The target is a peptidase S24/S26A/S26B/S26C domain-containing protein from Chromatiaceae.

Target sequence: MKLHHQQAVLGPDGCLAAALDDGEQVVLRVTGDCMTPDLQDRAKVRVARSRLFVPGDVVAFYSVHQHRLMMHRFLGYVRSHGQWKLMTMADRGVRPDPLVAWPGVLGRVVAQSDRAYQVAPGKRLLAVGRYIVFCSRLLARHR

Starting minibinder: DDDVDDANLDEPLNLDGYSKKEIRAYFAKRAKARGLSESSARLAAQFAYRLYKAGIIKKKRDFKTLAEGIKAQAQ

A model of the two together, with the target as the first chain:
Amino acid sequence: MKLHHQQAVLGPDGCLAAALDDGEQVVLRVTGDCMTPDLQDRAKVRVARSRLFVPGDVVAFYSVHQHRLMMHRFLGYVRSHGQWKLMTMADRGVRPDPLVAWPGVLGRVVAQSDRAYQVAPGKRLLAVGRYIVFCSRLLARHR
Amino acid sequence: DDDVDDANLDEPLNLDGYSKKEIRAYFAKRAKARGLSESSARLAAQFAYRLYKAGIIKKKRDFKTLAEGIKAQAQ
Repeated sequence: MKLHHQQAVLGPDGCLAAALDDGEQVVLRVTGDCMTPDLQDRAKVRVARSRLFVPGDVVAFYSVHQHRLMMHRFLGYVRSHGQWKLMTMADRGVRPDPLVAWPGVLGRVVAQSDRAYQVAPGKRLLAVGRYIVFCSRLLARHR
Repeated sequence: DDDVDDANLDEPLNLDGYSKKEIRAYFAKRAKARGLSESSARLAAQFAYRLYKAGIIKKKRDFKTLAEGIKAQAQ
């Protein structure tokens, strides 16, 4: 894996890699229990621009498959059809989301309510493990 | 201007040839007309521009869906 700085700087459309400008934040409401217990249903979270994600971060993104904004755990980057995309997964899910293209990315969850959102080390380790497993499955399907 | 009128949602956005500033202004105006705050409308416009240039949103319905998602999840 290359350095995260290089991947973020070299994102598929660099200057257009995230929807938020520097310093911008937006408050979004969590819907459903897919990210419990870390993010509770109806909780308000603050999303900030991020040019680099590390495994375990929570990404807010637009899902073209669900036609709505989603907030799921980042597992890692995947190269697909000449573009870098994000592999994400609900904490309570059993398989990753469809790969997220950079133009669909809003940002990273940085706070829940009045408190900074900190990702427990165990969540980061789990995300890395899931990334390895599911990347292996992707490679097996390419023939 | 009835671009927020749901009767036209299947019409294409047709923003090719306009500048980044013009496209963002188009989206921000429509987001505010849908009830987004100034800051949320600016966010929606920046995000919509990126998705439009990437071919991910193409019709007025696609922007409506995006704007409503941001509105529902922002205060």

All structures and binding outcomes here are predictions drawn from modeled interfaces, not measurements.

What happens when the binder changes from Q to E at position 73, in helix 3? The edit is predicted to impair binding. Q73 packs against target L69 and makes a backbone-to-backbone hydrogen bond with target R29, while the E73 design cannot be placed reliably. Since the two side chains are similar in size, the added negative charge may be responsible. The starting design remains the current lead.

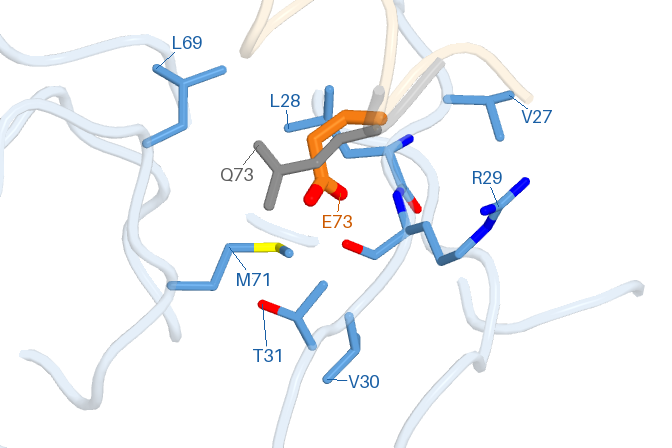
Q to E at position 73, overlaid on the earlier pose, with the old side chain gray, the new one orange and target residues including R29 and L69 blue. Throughout, dashed lines are the polar contacts of just the one model drawn; the description keeps to bonds found in a majority of the models.

How does A to S at position 74, also in helix 3, fare? It is predicted to be beneficial, and this design becomes the current lead. A74 only grazes target V27 and L28, and S74 keeps no consistent contact, so the serine's own contacts do not explain the gain. Elsewhere, binder L43 now rests against target L106, which may contribute.

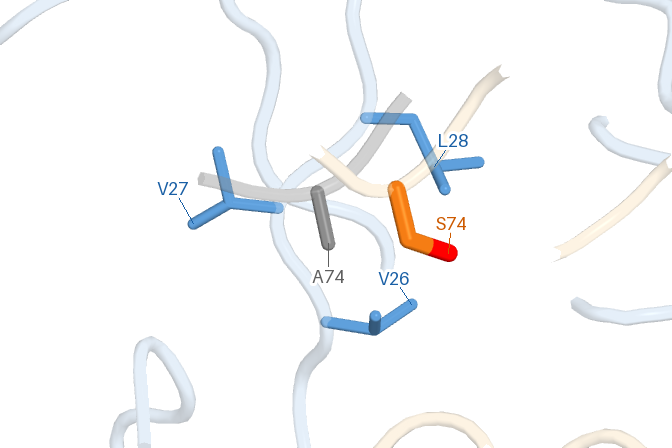
A to S at position 74, with target V26, V27 and L28.

What does F to Y at position 47, in helix 2, do? The edit is predicted to impair binding severely and is dropped. F47 nestles among target A19, Y62, L69, G104 and L106, a largely nonpolar patch. With tyrosine, no dependable pose emerges. The added hydroxyl probably lacks either room or a hydrogen-bonding partner.

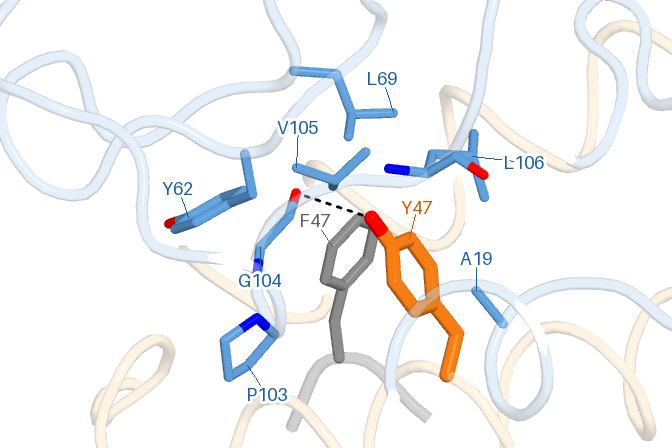
F to Y at position 47, with target A19, Y62, L69, G104 and L106.

And L to V at position 51, one turn along helix 2? This is predicted to be deleterious, so leucine stays. L51 lies against target P103, whereas the V51 design has no trustworthy placement. Valine is shorter and less suited to helices, and may fail to reach the proline ring.

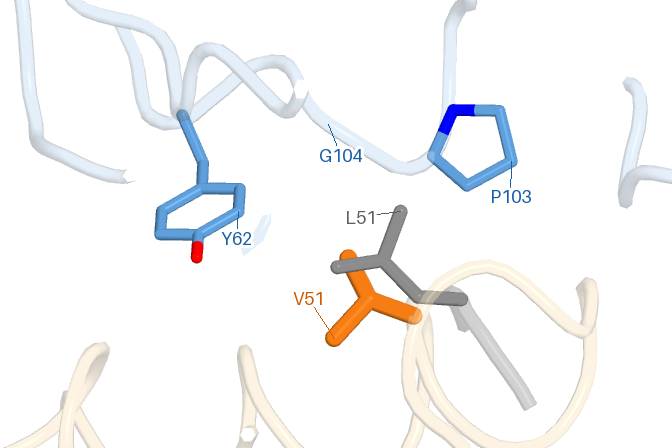
L to V at position 51, with target Y62, P103 and G104.

What is the effect of F to H at position 47? It is predicted to be strongly deleterious, and the current lead stands. The packing of F47 around target Y62, L69 and L106 gives way to an uncertain pose. Histidine keeps a flat ring, but a smaller, polar one that is probably costly to bury here.

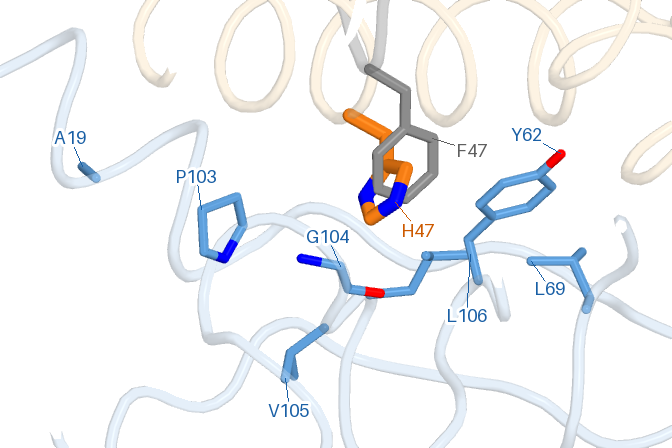
F to H at position 47, with target Y62, L69, G104 and L106.

How about F to W at position 47? This edit is predicted to impair binding greatly and is discarded. F47 fits the patch around target Y62 and L69, but the W47 design finds no convincing arrangement. Tryptophan is also aromatic and largely nonpolar, which suggests that size and shape matter as well.

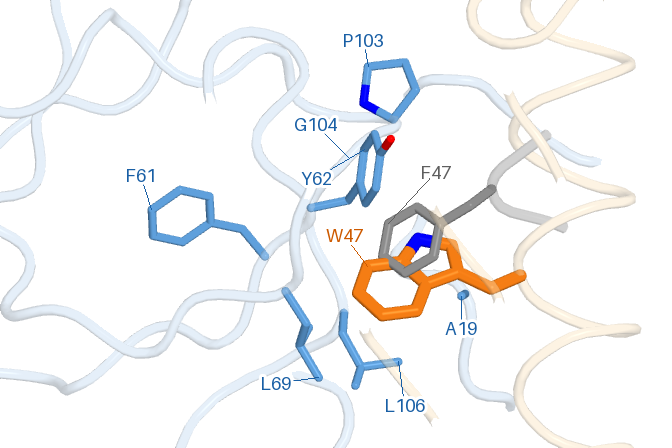
F to W at position 47, with target Y62, L69, P103 and L106.

What follows from R to W at position 42, in helix 2? The edit is predicted to be neutral and is not kept. In the current lead, R42 only brushes target E24, and W42 does no more than brush target L16. Trading one marginal contact for another apparently changes little.

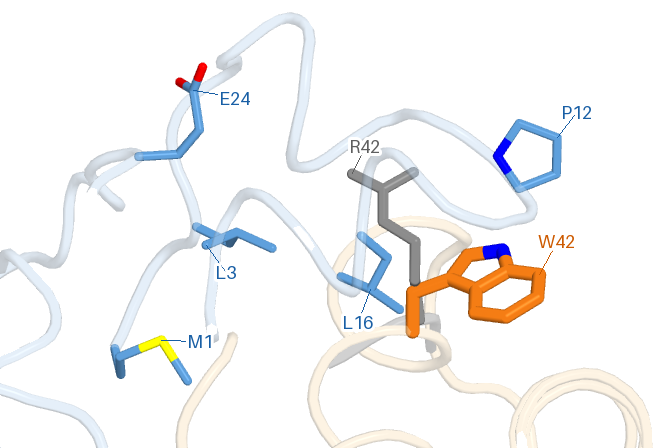
R to W at position 42, with target L16 and E24.

How does the binder respond to Q to D at position 73? The edit is predicted to impair binding, so glutamine remains. In the current lead, Q73 packs against target R68 and L69 and hydrogen bonds to the backbone of L69. The D73 design yields no reliable pose. Both acids tried here lack glutamine's side-chain hydrogen-bond donor, and both may be hard to bury.

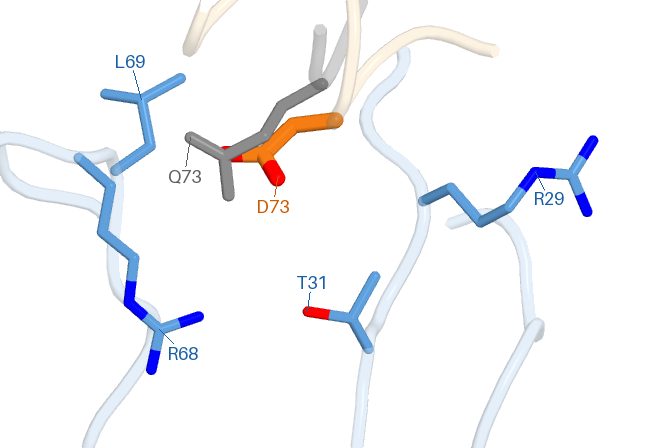
Q to D at position 73, with target R29, R68 and L69.

What comes of L to F at position 51? It is predicted to improve binding, giving a new current lead that also carries S74. Where L51 meets only target P103, F51 extends across target Y62, V64, P103 and G104. The broader nonpolar contact seems to outweigh the loss of packing between binder L43 and target L106. With the valine result, this suggests the site rewards reach.

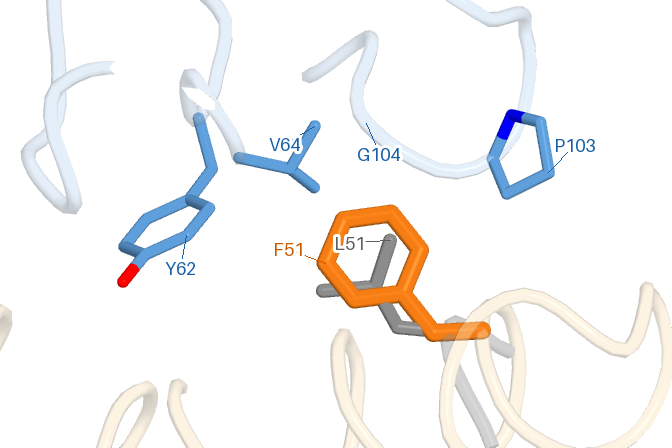
L to F at position 51, with target Y62, V64, P103 and G104.

What about I to F at position 56, in the loop after helix 2? This edit is predicted to be deleterious and is left behind. I56 sits against target P103, but F56 scarcely reaches it, and the binder shifts on the target. The rigid ring may fit this spot less well than the compact, branched isoleucine.

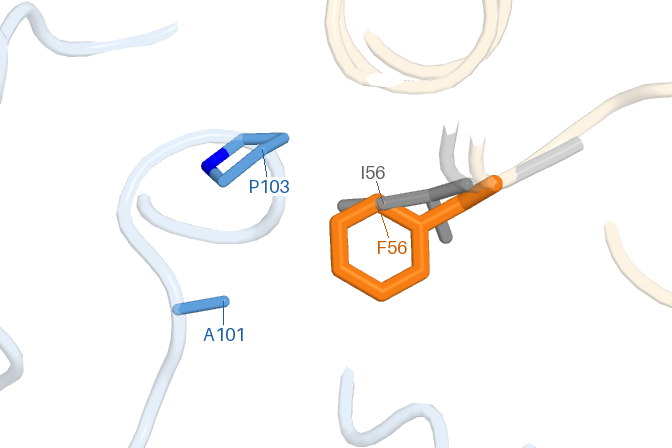
I to F at position 56, with the old binder overlaid on the new pose, beside target A101 and P103.

How does Q to F at position 46, in helix 2, turn out? The edit is predicted to be beneficial and joins S74 and F51 in the current lead. Q46 hydrogen bonds to the backbone of target L20, whereas F46 packs against target L20, R49 and L106. As the pose shifts, binder R42 settles against target L16, and binder R50 loses a hydrogen bond to the backbone of target V105. Covering these leucines is plausibly worth more than the lost hydrogen bonds.

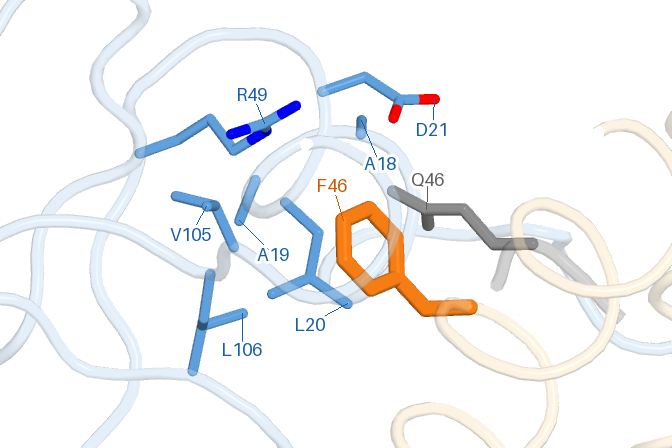
Q to F at position 46, with target L20, R49 and L106.

What does F to N at position 47 bring? It is predicted to be highly deleterious, and phenylalanine is retained. F47 now packs against target Y62, L69, G104 and L106, while the N47 design cannot be positioned with confidence. Small, polar asparagine probably leaves this patch unfilled. Every replacement tried here alters the ring's shape or adds polarity, and the site appears sensitive to such changes.

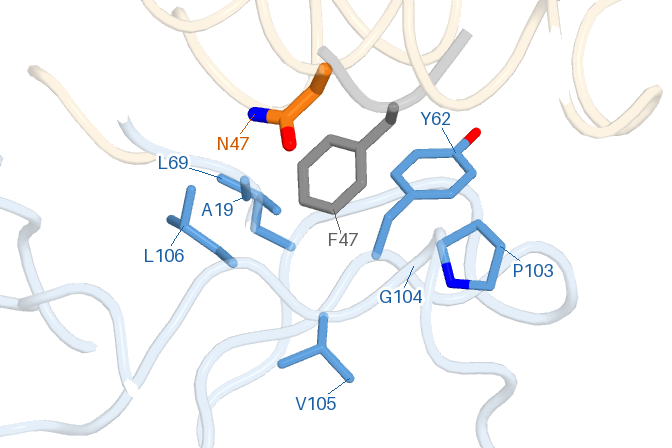
F to N at position 47, with target Y62, L69, G104 and L106.

What happens with G to A at position 69, in the binder's helix 3? The edit is predicted to be neutral, leaving the current lead unchanged. Binder G69 skims target Y62 and H67, and alanine's methyl group packs against Y62. However, binder I70 loses its packing on Y62, as does binder R42 on target L16, so gains and losses may cancel.

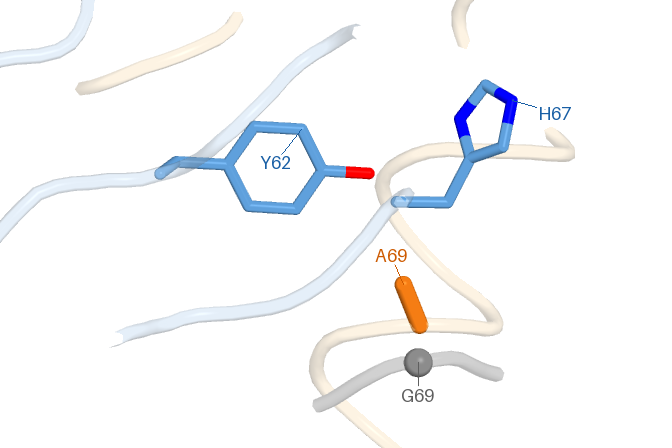
G to A at position 69, with target Y62 and H67.

And T to I at position 65, in the same helix? This is predicted to leave binding about the same and is not adopted. T65 and I65 both lean on target H67, although the pose shifts and binder R42 no longer packs against target L16. The larger nonpolar side chain finds no new partner.

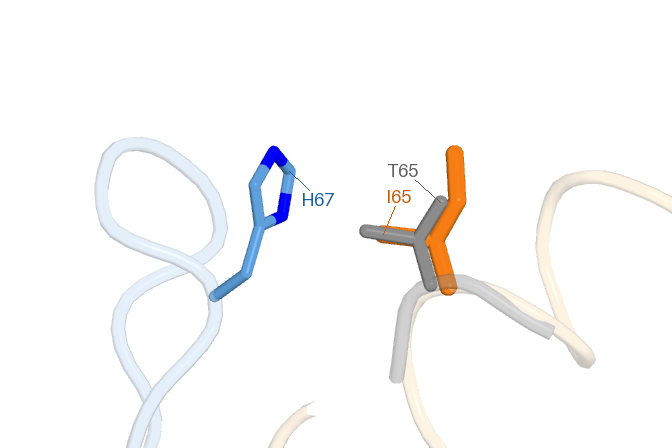
T to I at position 65, with target H67.

How does K to R at position 20, in helix 1, compare? It is predicted to be neutral, and lysine stays. K20 forms a salt bridge with target D21, which R20 only just reaches. The pose moves, and binder R42 loses its packing on target L16. The positive charge is preserved, and this particular salt bridge seems to count for little.

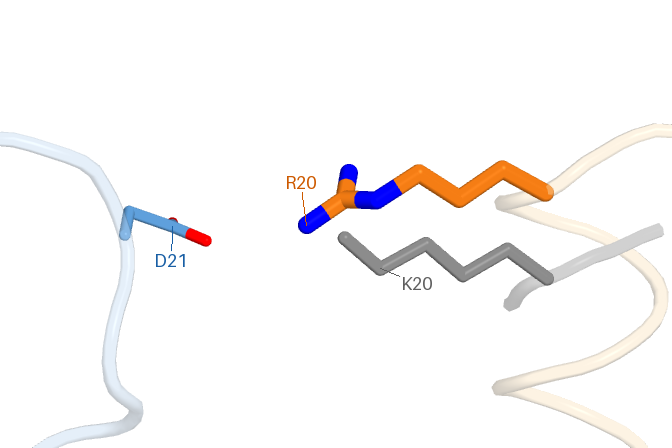
K to R at position 20, with target D21.

What does Q to M at position 75, the binder's C-terminus, do? The edit is predicted to have no appreciable effect on binding and is not carried forward. Neither side chain holds a lasting contact with the target, which likely explains the result. Elsewhere, binder R42 trades target L16 for A18.

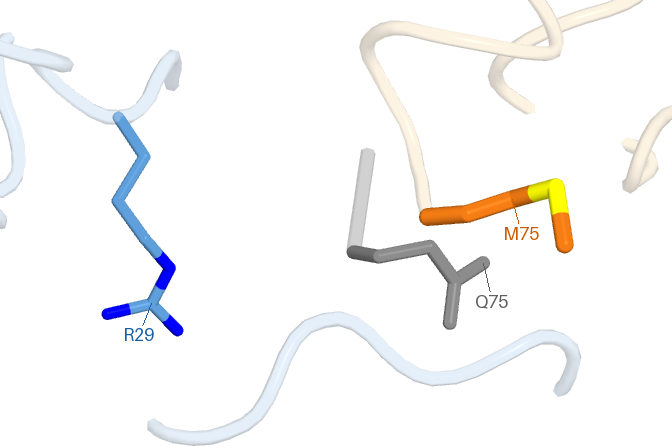
Q to M at position 75, with target R29.

The best design overall combines A to S at position 74, L to F at position 51 and Q to F at position 46. It is predicted to bind far better than the starting design, and its interface is modeled with confidence.

Final sequence: DDDVDDANLDEPLNLDGYSKKEIRAYFAKRAKARGLSESSARLAAFFAYRFYKAGIIKKKRDFKTLAEGIKAQSQ

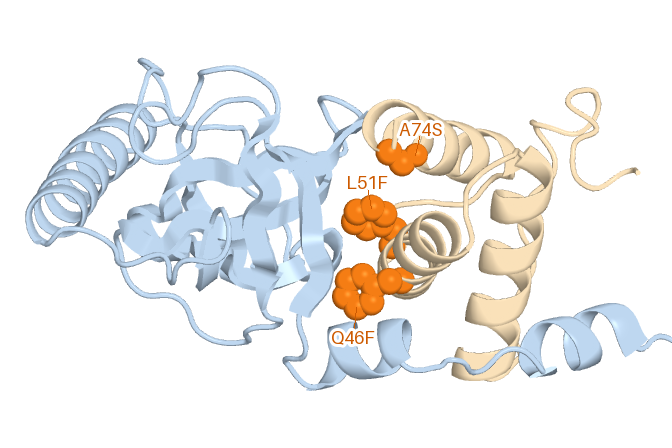
The whole final complex, with the target pale blue, the binder pale orange and the side chains that differ from the start as orange spheres.

What does this target want from a binder? The predictions favor a nonpolar, aromatic face on helix 2. Binder F47 covers target Y62, L69, G104 and L106, and is the most sensitive position tested. Beside it, F46 covers target L20, R49 and L106, and F51 covers target Y62, V64, P103 and G104. Binder A54 and I56 border target P103, while L66 and I70 meet target Y62.

Toward the edges, the predictions favor uncharged glutamine at binder position 73, where it bonds to the target L69 backbone, and serine at 74, for reasons that remain unclear. Binder K20 and R24 pair with target D21, though arginine serves about as well at 20. Binder positions 42, 65, 69 and 75 also accept the edits tried without predicted benefit. The changes to avoid, by these predictions, are an acid at 73, a short side chain such as valine at 51, phenylalanine at 56 and, above all, Y, H, W or N at 47.